# Tuning a minibinder against UTP--glucose-1-phosphate uridylyltransferase

The target is UTP--glucose-1-phosphate uridylyltransferase from Lactobacillales.

Target sequence: MLLGDDVTRDKTPLTKQLINSFTKTGAATLAVKRVPRQDVSKYGIIDPAKQVTPGLYNVKRFVEKPDPQTAPSDLAIIGRYVLTPQIFTALSETQPDSSGEIQLTTAIDILNQTQRVFAHEFKGERYDTGNKLSWLETNIKFGLRNPEIAGDLKKYLKETVFAMKSTK

Starting binder: GFDFSDKSLVIIEEERSPDGPVRIVLELLEGPDSDVPPADRLRERLDAVEARLREMYDRIGYEVLEIERVPYPNGSSRLVARLKPR

All structures and outcomes here are a model's predictions, plausible but untested by experiment.

## Step 1: V to Y at position 10, E to W at position 13

The starting binder is the first template, the best design so far. In its first strand, V10 pairs backbones with target L83 and touches target T84, P85, I87 and F88, while E13 hydrogen-bonds to target T15. What do two aromatic rings do here?

Result: The pair is predicted to be very harmful. The model cannot place the binder reliably, perhaps because the rings crowd the paired strands.

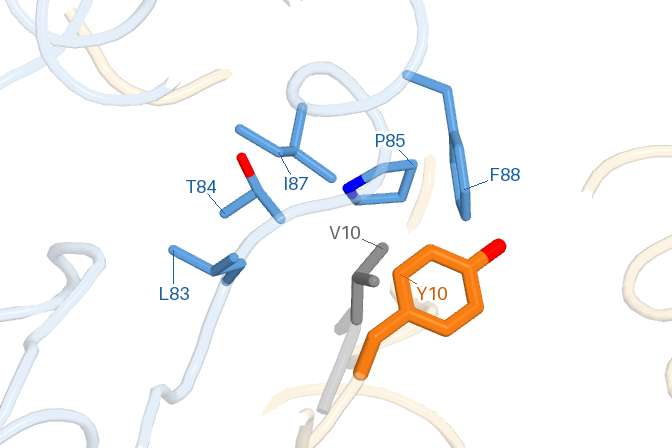
V to Y at position 10 beside target L83, P85 and F88, with the old side chain gray, the new one orange and target residues blue. These views use one predicted model apiece and draw its polar contacts as dashes; the text counts only contacts that most of the models share.

## Step 2: D to L at position 6, L to V at position 9, E to K at position 14, I to Y at position 60

Binder D6 grazes target Q86, L9 touches target L3, F22 and V82, E14 hydrogen-bonds to target G79, R80 and Y81, and I60 meets target L91 and I102. How does this set fare?

Result: It comes out behind in the prediction, with no dependable placement to explain why. Lysine near target R80 might cause repulsion.

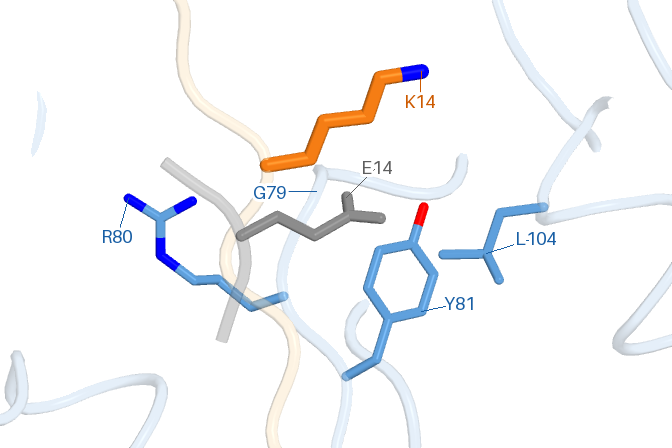
E to K at position 14, with target G79, R80 and Y81.

## Step 3: V to W at position 10

Binder V10 sits among target L83, P85, I87 and F88. What happens when it alone grows?

Result: The design is far less likely to bind, by the model, and its position is uncertain. Together with step 1, this suggests that the site lacks room for a large ring.

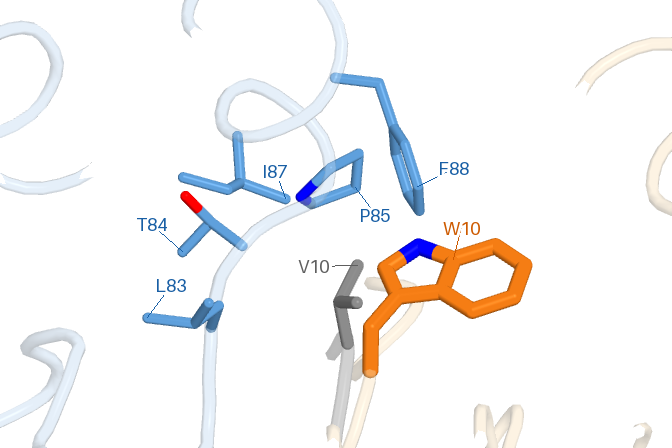
V to W at position 10, with target L83, P85, I87 and F88.

## Step 4: D to G at position 33, R to L at position 52

Neither D33, in a binder loop, nor R52, in its helix, keeps steady contact with the target. Does replacing them matter?

Result: The design comes out far ahead in the prediction and becomes the template. The binder shifts, and L52 settles against target F88, while G33 stays clear. Covering that ring with a nonpolar side chain is the likeliest gain, though the glycine may contribute.

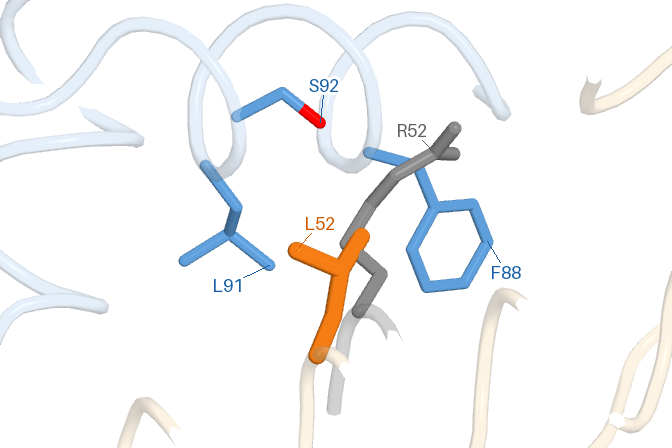
R to L at position 52 near target F88, L91 and S92, with the old binder overlaid on the new pose.

## Step 5: L to M at position 9, E to M at position 13, L to D at position 52, E to D at position 55

Binder L9 touches target F22 and V82, E13 bonds to target T15, L52 covers target F88, and E55 brushes target Q103. Where do these mutations lead?

Result: They are predicted to be very harmful. M9 adds target I19, but M13 loses the hydrogen bond, and neither aspartate holds a contact. A charge probably suits target F88 poorly.

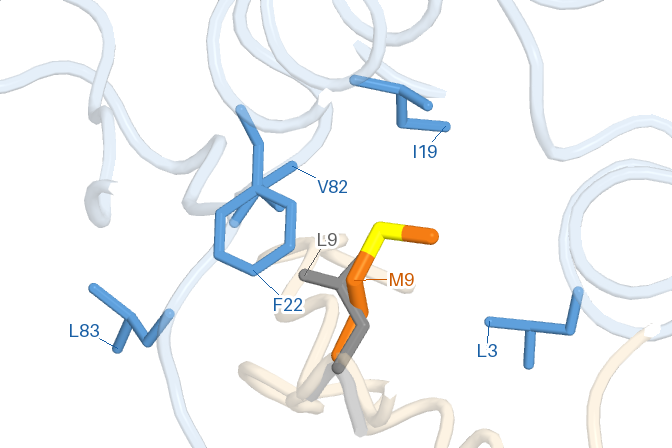
L to M at position 9, with target I19, F22 and V82.

## Step 6: I to A at position 60

Binder I60, in the helix, rests against target E101. What does a smaller side chain do?

Result: This mutation is predicted to be helpful and enters the template. A60 only skims target I102 and Q103. The contacts do not explain the gain, though less bulk may let the helix sit more comfortably.

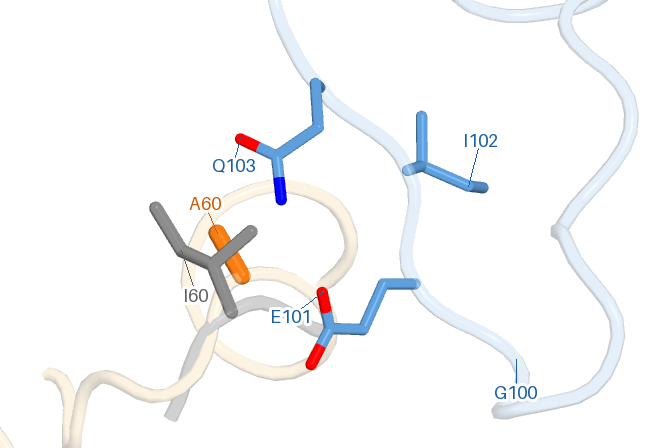
I to A at position 60, with target E101, I102 and Q103.

## Step 7: S to P at position 8, E to L at position 15, L to F at position 26, R to D at position 59

Binder S8 touches target P85, E15 grazes target R80, L26 meets target F88, and R59 lies along target I102. How does the model judge this combination?

Result: It falls far behind in the prediction. P8 and F26 keep their partners, but L15 and D59 have none, and the binder moves. Aspartate may be too short for target I102 and repelled by target E101.

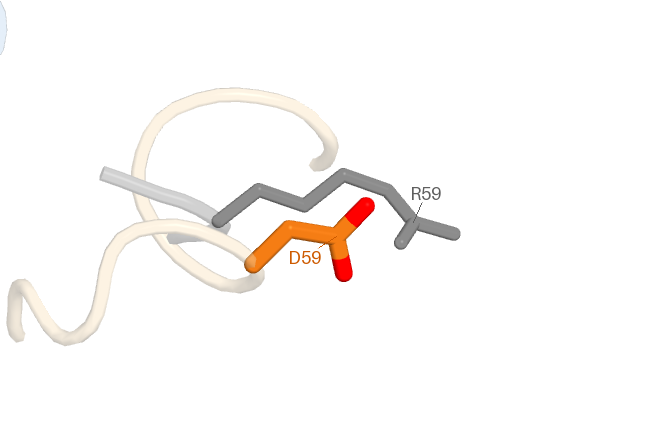
R to D at position 59, with the old binder overlaid on the new pose and no target residue near enough to draw.

## Step 8: E to F at position 14, R to Q at position 45

Binder E14 bonds through its backbone to target G79 and R80 and touches target Y81. R45 has no lasting target contact. What follows from replacing both charges?

Result: Binding becomes less likely, by the model. F14 keeps the backbone bonds but turns to target G100 and E101 as the binder shifts, and Q45 stays clear. The ring may unsettle the strand's end.

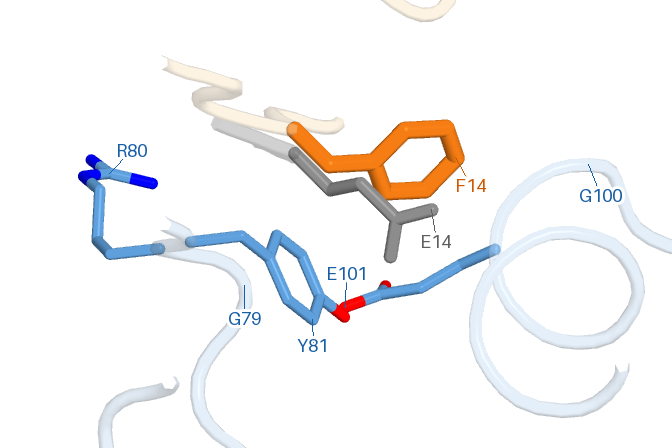
E to F at position 14, with target G79, Y81, G100 and E101.

## Step 9: L to Y at position 9, V to I at position 10, E to S at position 13, V to I at position 49

Binder L9 touches target F22 and V82, V10 pairs with target L83, E13 meets target T15 and R80, and V49 touches target F88. What is their joint effect?

Result: The set comes out ahead in the prediction and is carried forward. Y9 keeps target F22, I10 keeps the pairing, S13 touches only target R80, and I49 stays on target F88. Slightly larger side chains may fit better around F88, but no single mutation can take the credit.

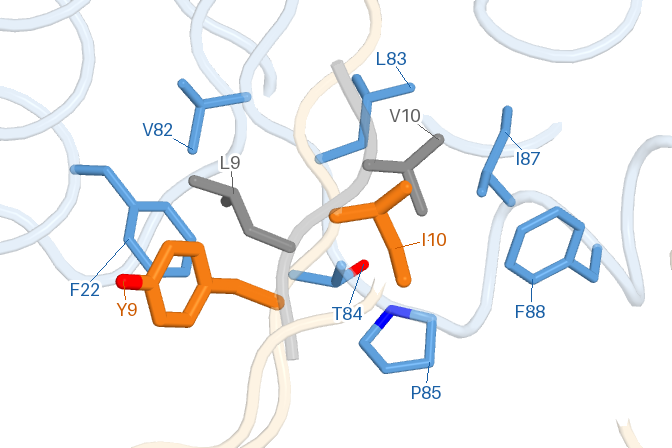
V to I at position 10 and L to Y at position 9, with target F22, L83 and F88.

## Step 10: Y to M at position 9, L to M at position 29

Binder Y9 lies against target F22, while L29 makes no steady target contact. How do two methionines compare?

Result: They are predicted to be harmful, although M9 adds target I19 and V82 and M29 stays clear. The contacts leave this unexplained. A flexible chain may suit target F22 less well than a ring does.

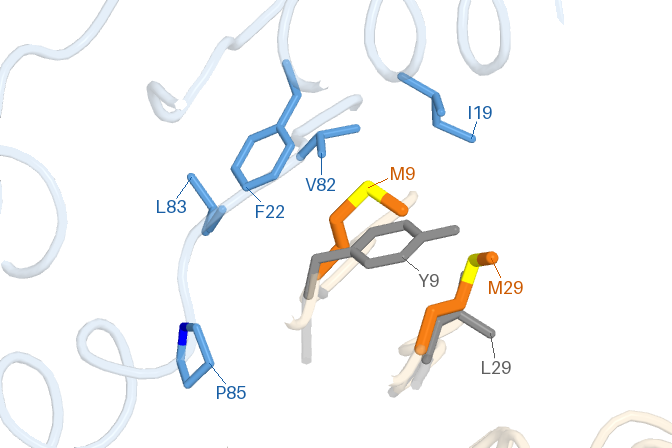
Y to M at position 9 and L to M at position 29, with target I19, F22 and V82.

## Step 11: F to N at position 2, V to I at position 22

Binder F2, in a loop, touches target F88. V22, in the second strand, has no stable target partner. What changes with this pair?

Result: The design comes out behind in the prediction. N2 merely brushes target F88 and T89, and I22 remains apart. Small, polar asparagine probably covers F88 poorly.

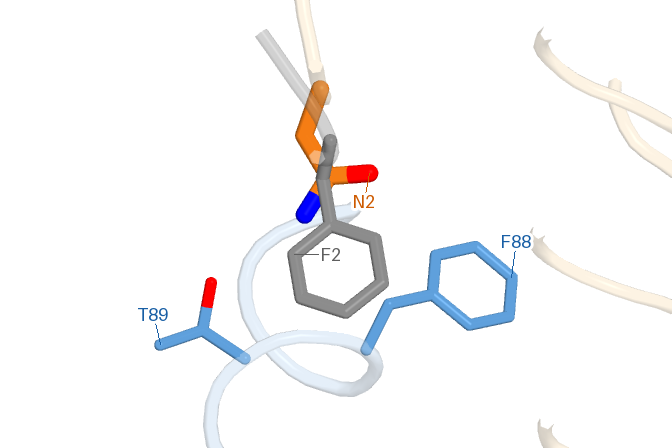
F to N at position 2, with target F88 and T89.

## Step 12: I to L at position 11, R to I at position 16, I to M at position 49, E to P at position 55

Binder I11 touches target T15 and I19, R16 makes a backbone bond to target T129, I49 meets target F88, and E55 skims target I102. How does the interface respond?

Result: By the model, binding is far less likely. L11 trades target I19 for K11, the other new residues lose touch, and binder F2, L26 and L28 leave target F88. Proline may distort the helix.

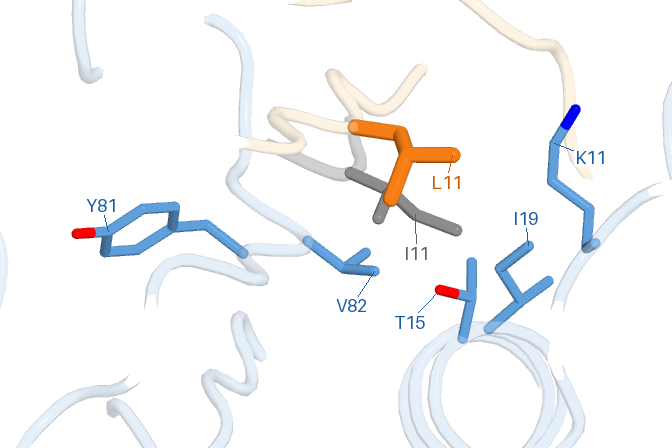
I to L at position 11 near target K11, T15 and I19, with the old binder overlaid on the new pose.

## Step 13: F to Y at position 2, E to Q at position 14, P to N at position 18, L to Y at position 28

Binder F2 and L28 touch target F88, E14 bonds to target G79 and R80, and P18 rests on target K132 and W135. What do more polar or less charged replacements bring?

Result: The set is predicted to be very harmful. Y2 keeps target F88, but Q14 loses the backbone bonds, and N18 and Y28 disengage. Losing several anchors together probably explains the drop.

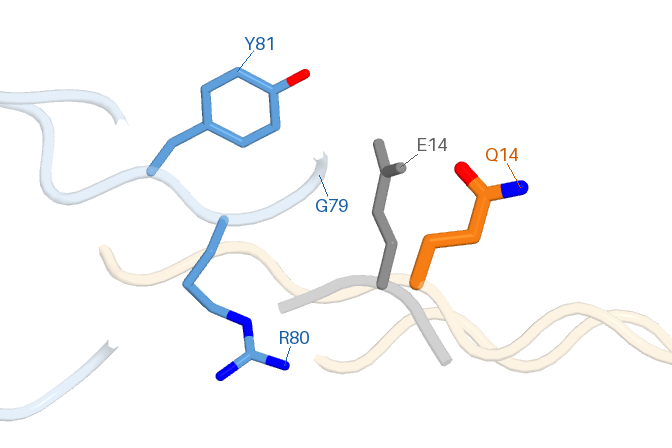
E to Q at position 14, with target G79, R80 and Y81.

## Step 14: Y to M at position 9, S to E at position 13

Binder Y9 touches target F22, and S13 touches target R80. How does the original glutamate fare alongside methionine?

Result: The pair lands behind in the prediction. E13 regains its bond to target T15 and M9 adds target I19 and V82, but the binder shifts and its R59 loses a bond to target G100. That shift may outweigh the local gains.

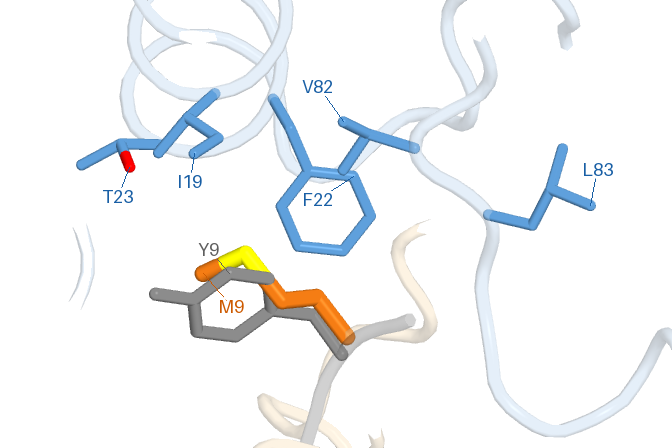
Y to M at position 9 near target I19, F22 and V82, with the old binder overlaid on the new pose.

## Step 15: Y to P at position 9

Binder Y9 faces target F22, next to the residue that pairs with target L83. What does proline do here?

Result: This mutation is predicted to be very harmful. P9 still touches target F22, but binder M56 leaves target L104 and R59 loses its bond to target G100. Proline's constrained backbone, which lacks an amide hydrogen, probably disturbs the strand.

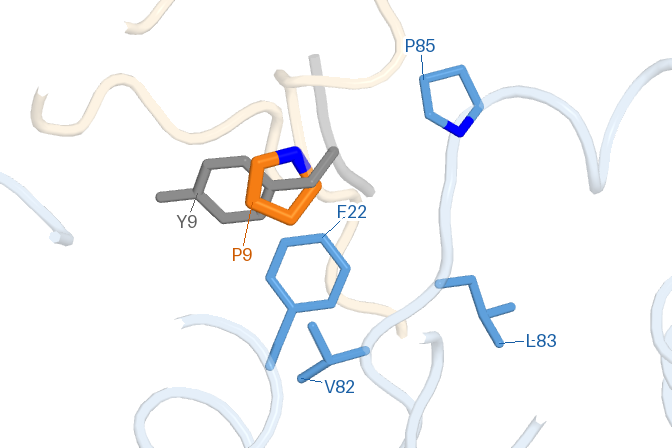
Y to P at position 9, with target F22, V82 and L83.

## Step 16: D to H at position 19

Binder D19, in a loop, lightly touches target K132. How does histidine compare?

Result: It is predicted to be harmless but no better, so the template stays. H19 reaches target W135, while binder M56 and R59 lose contacts. The gains and losses may cancel.

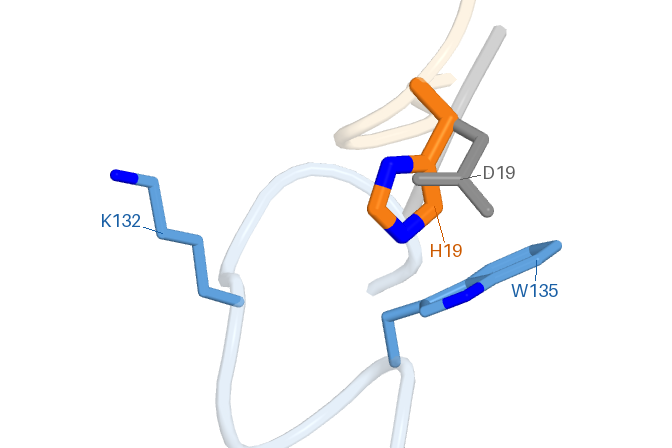
D to H at position 19, with target K132 and W135.

## Step 17: Y to M at position 9, I to V at position 10, E to F at position 14, S to A at position 17

Binder Y9 touches target F22, I10 pairs with target L83, E14 bonds to target G79 and R80, and S17 grazes target T129 and G130. What does this mostly nonpolar set do?

Result: The design is less likely to bind, by the model. The backbone bonds survive, M9 and F14 gain neighbors, and A17 reaches target W135. However, binder M56 leaves target I102 and L104, suggesting that the strand gains at the helix's expense.

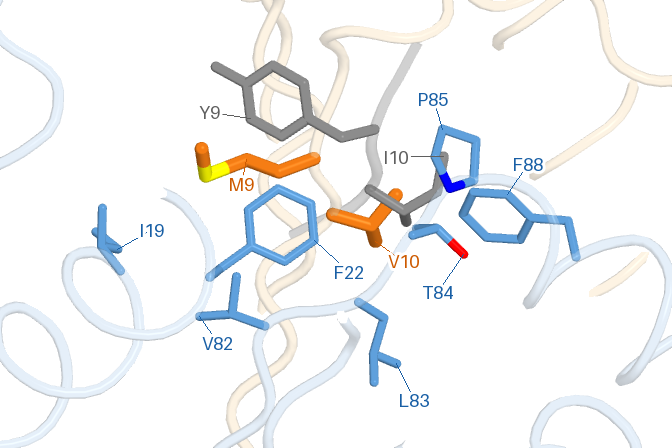
I to V at position 10 and Y to M at position 9, with target F22, L83 and F88.

## Step 18: L to R at position 52, R to E at position 59

Binder L52 touches target F88, L91 and S92. R59 lies along target P96, E101 and I102 and bonds to the backbone of target G100. What comes of changing the helix's charges?

Result: The design comes out far behind in the prediction. R52 bonds to the backbone of target L91 but leaves F88, and E59 only skims the loop. Lost nonpolar cover and repulsion from target E101 may both contribute.

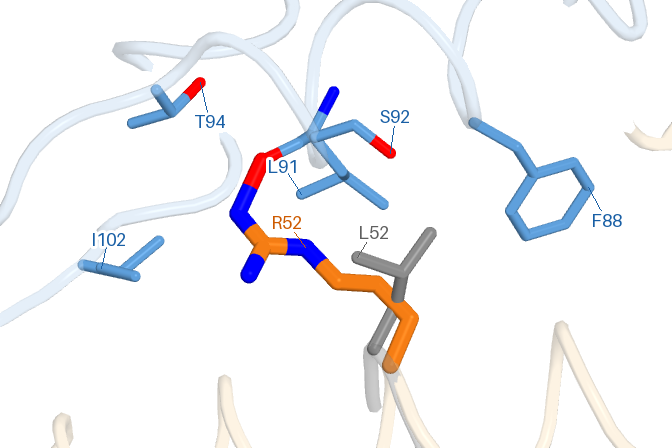
L to R at position 52, with target F88, L91 and S92.

## What the target wants from a binder

The best design is the template from step 9, which also carries the mutations of steps 4 and 6. It is far more likely to bind than the starting binder, by the model.

Final binder: GFDFSDKSYIIISEERSPDGPVRIVLELLEGPGSDVPPADRLRERLDAIEALLREMYDRAGYEVLEIERVPYPNGSSRLVARLKPR

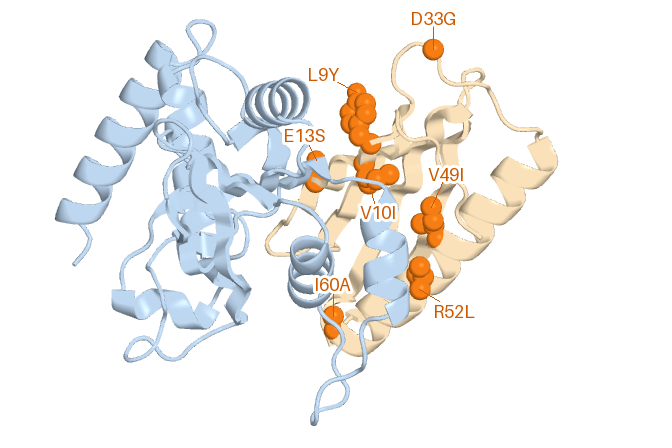
The final complex, with the target pale blue, the binder pale orange and side chains that differ from the start as orange spheres.

The predictions favor a binder strand whose positions 10, 12 and 14 pair with the backbone of target L83, Y81 and G79. Position 10 suits a branched side chain such as isoleucine or valine. The best design has tyrosine at 9 against target F22, isoleucine at 11 against target I19, and glutamate at 14.

They also favor nonpolar cover around target F88, supplied by binder F2, F4, I10, L26, L28, I49 and L52. Further along the helix, binder M56 meets target L91, I102 and L104, R59 reaches the target loop around E101, and alanine does better than isoleucine at 60. Binder R16 and P18 add a hold on target T129, K132 and W135.

The clearest things to avoid, by the model, are tryptophan at binder position 10 and proline at 9. A charge at 52, an acid at 59, methionine at 9 and replacements for E14 also accompany poorer predictions, though always alongside other mutations.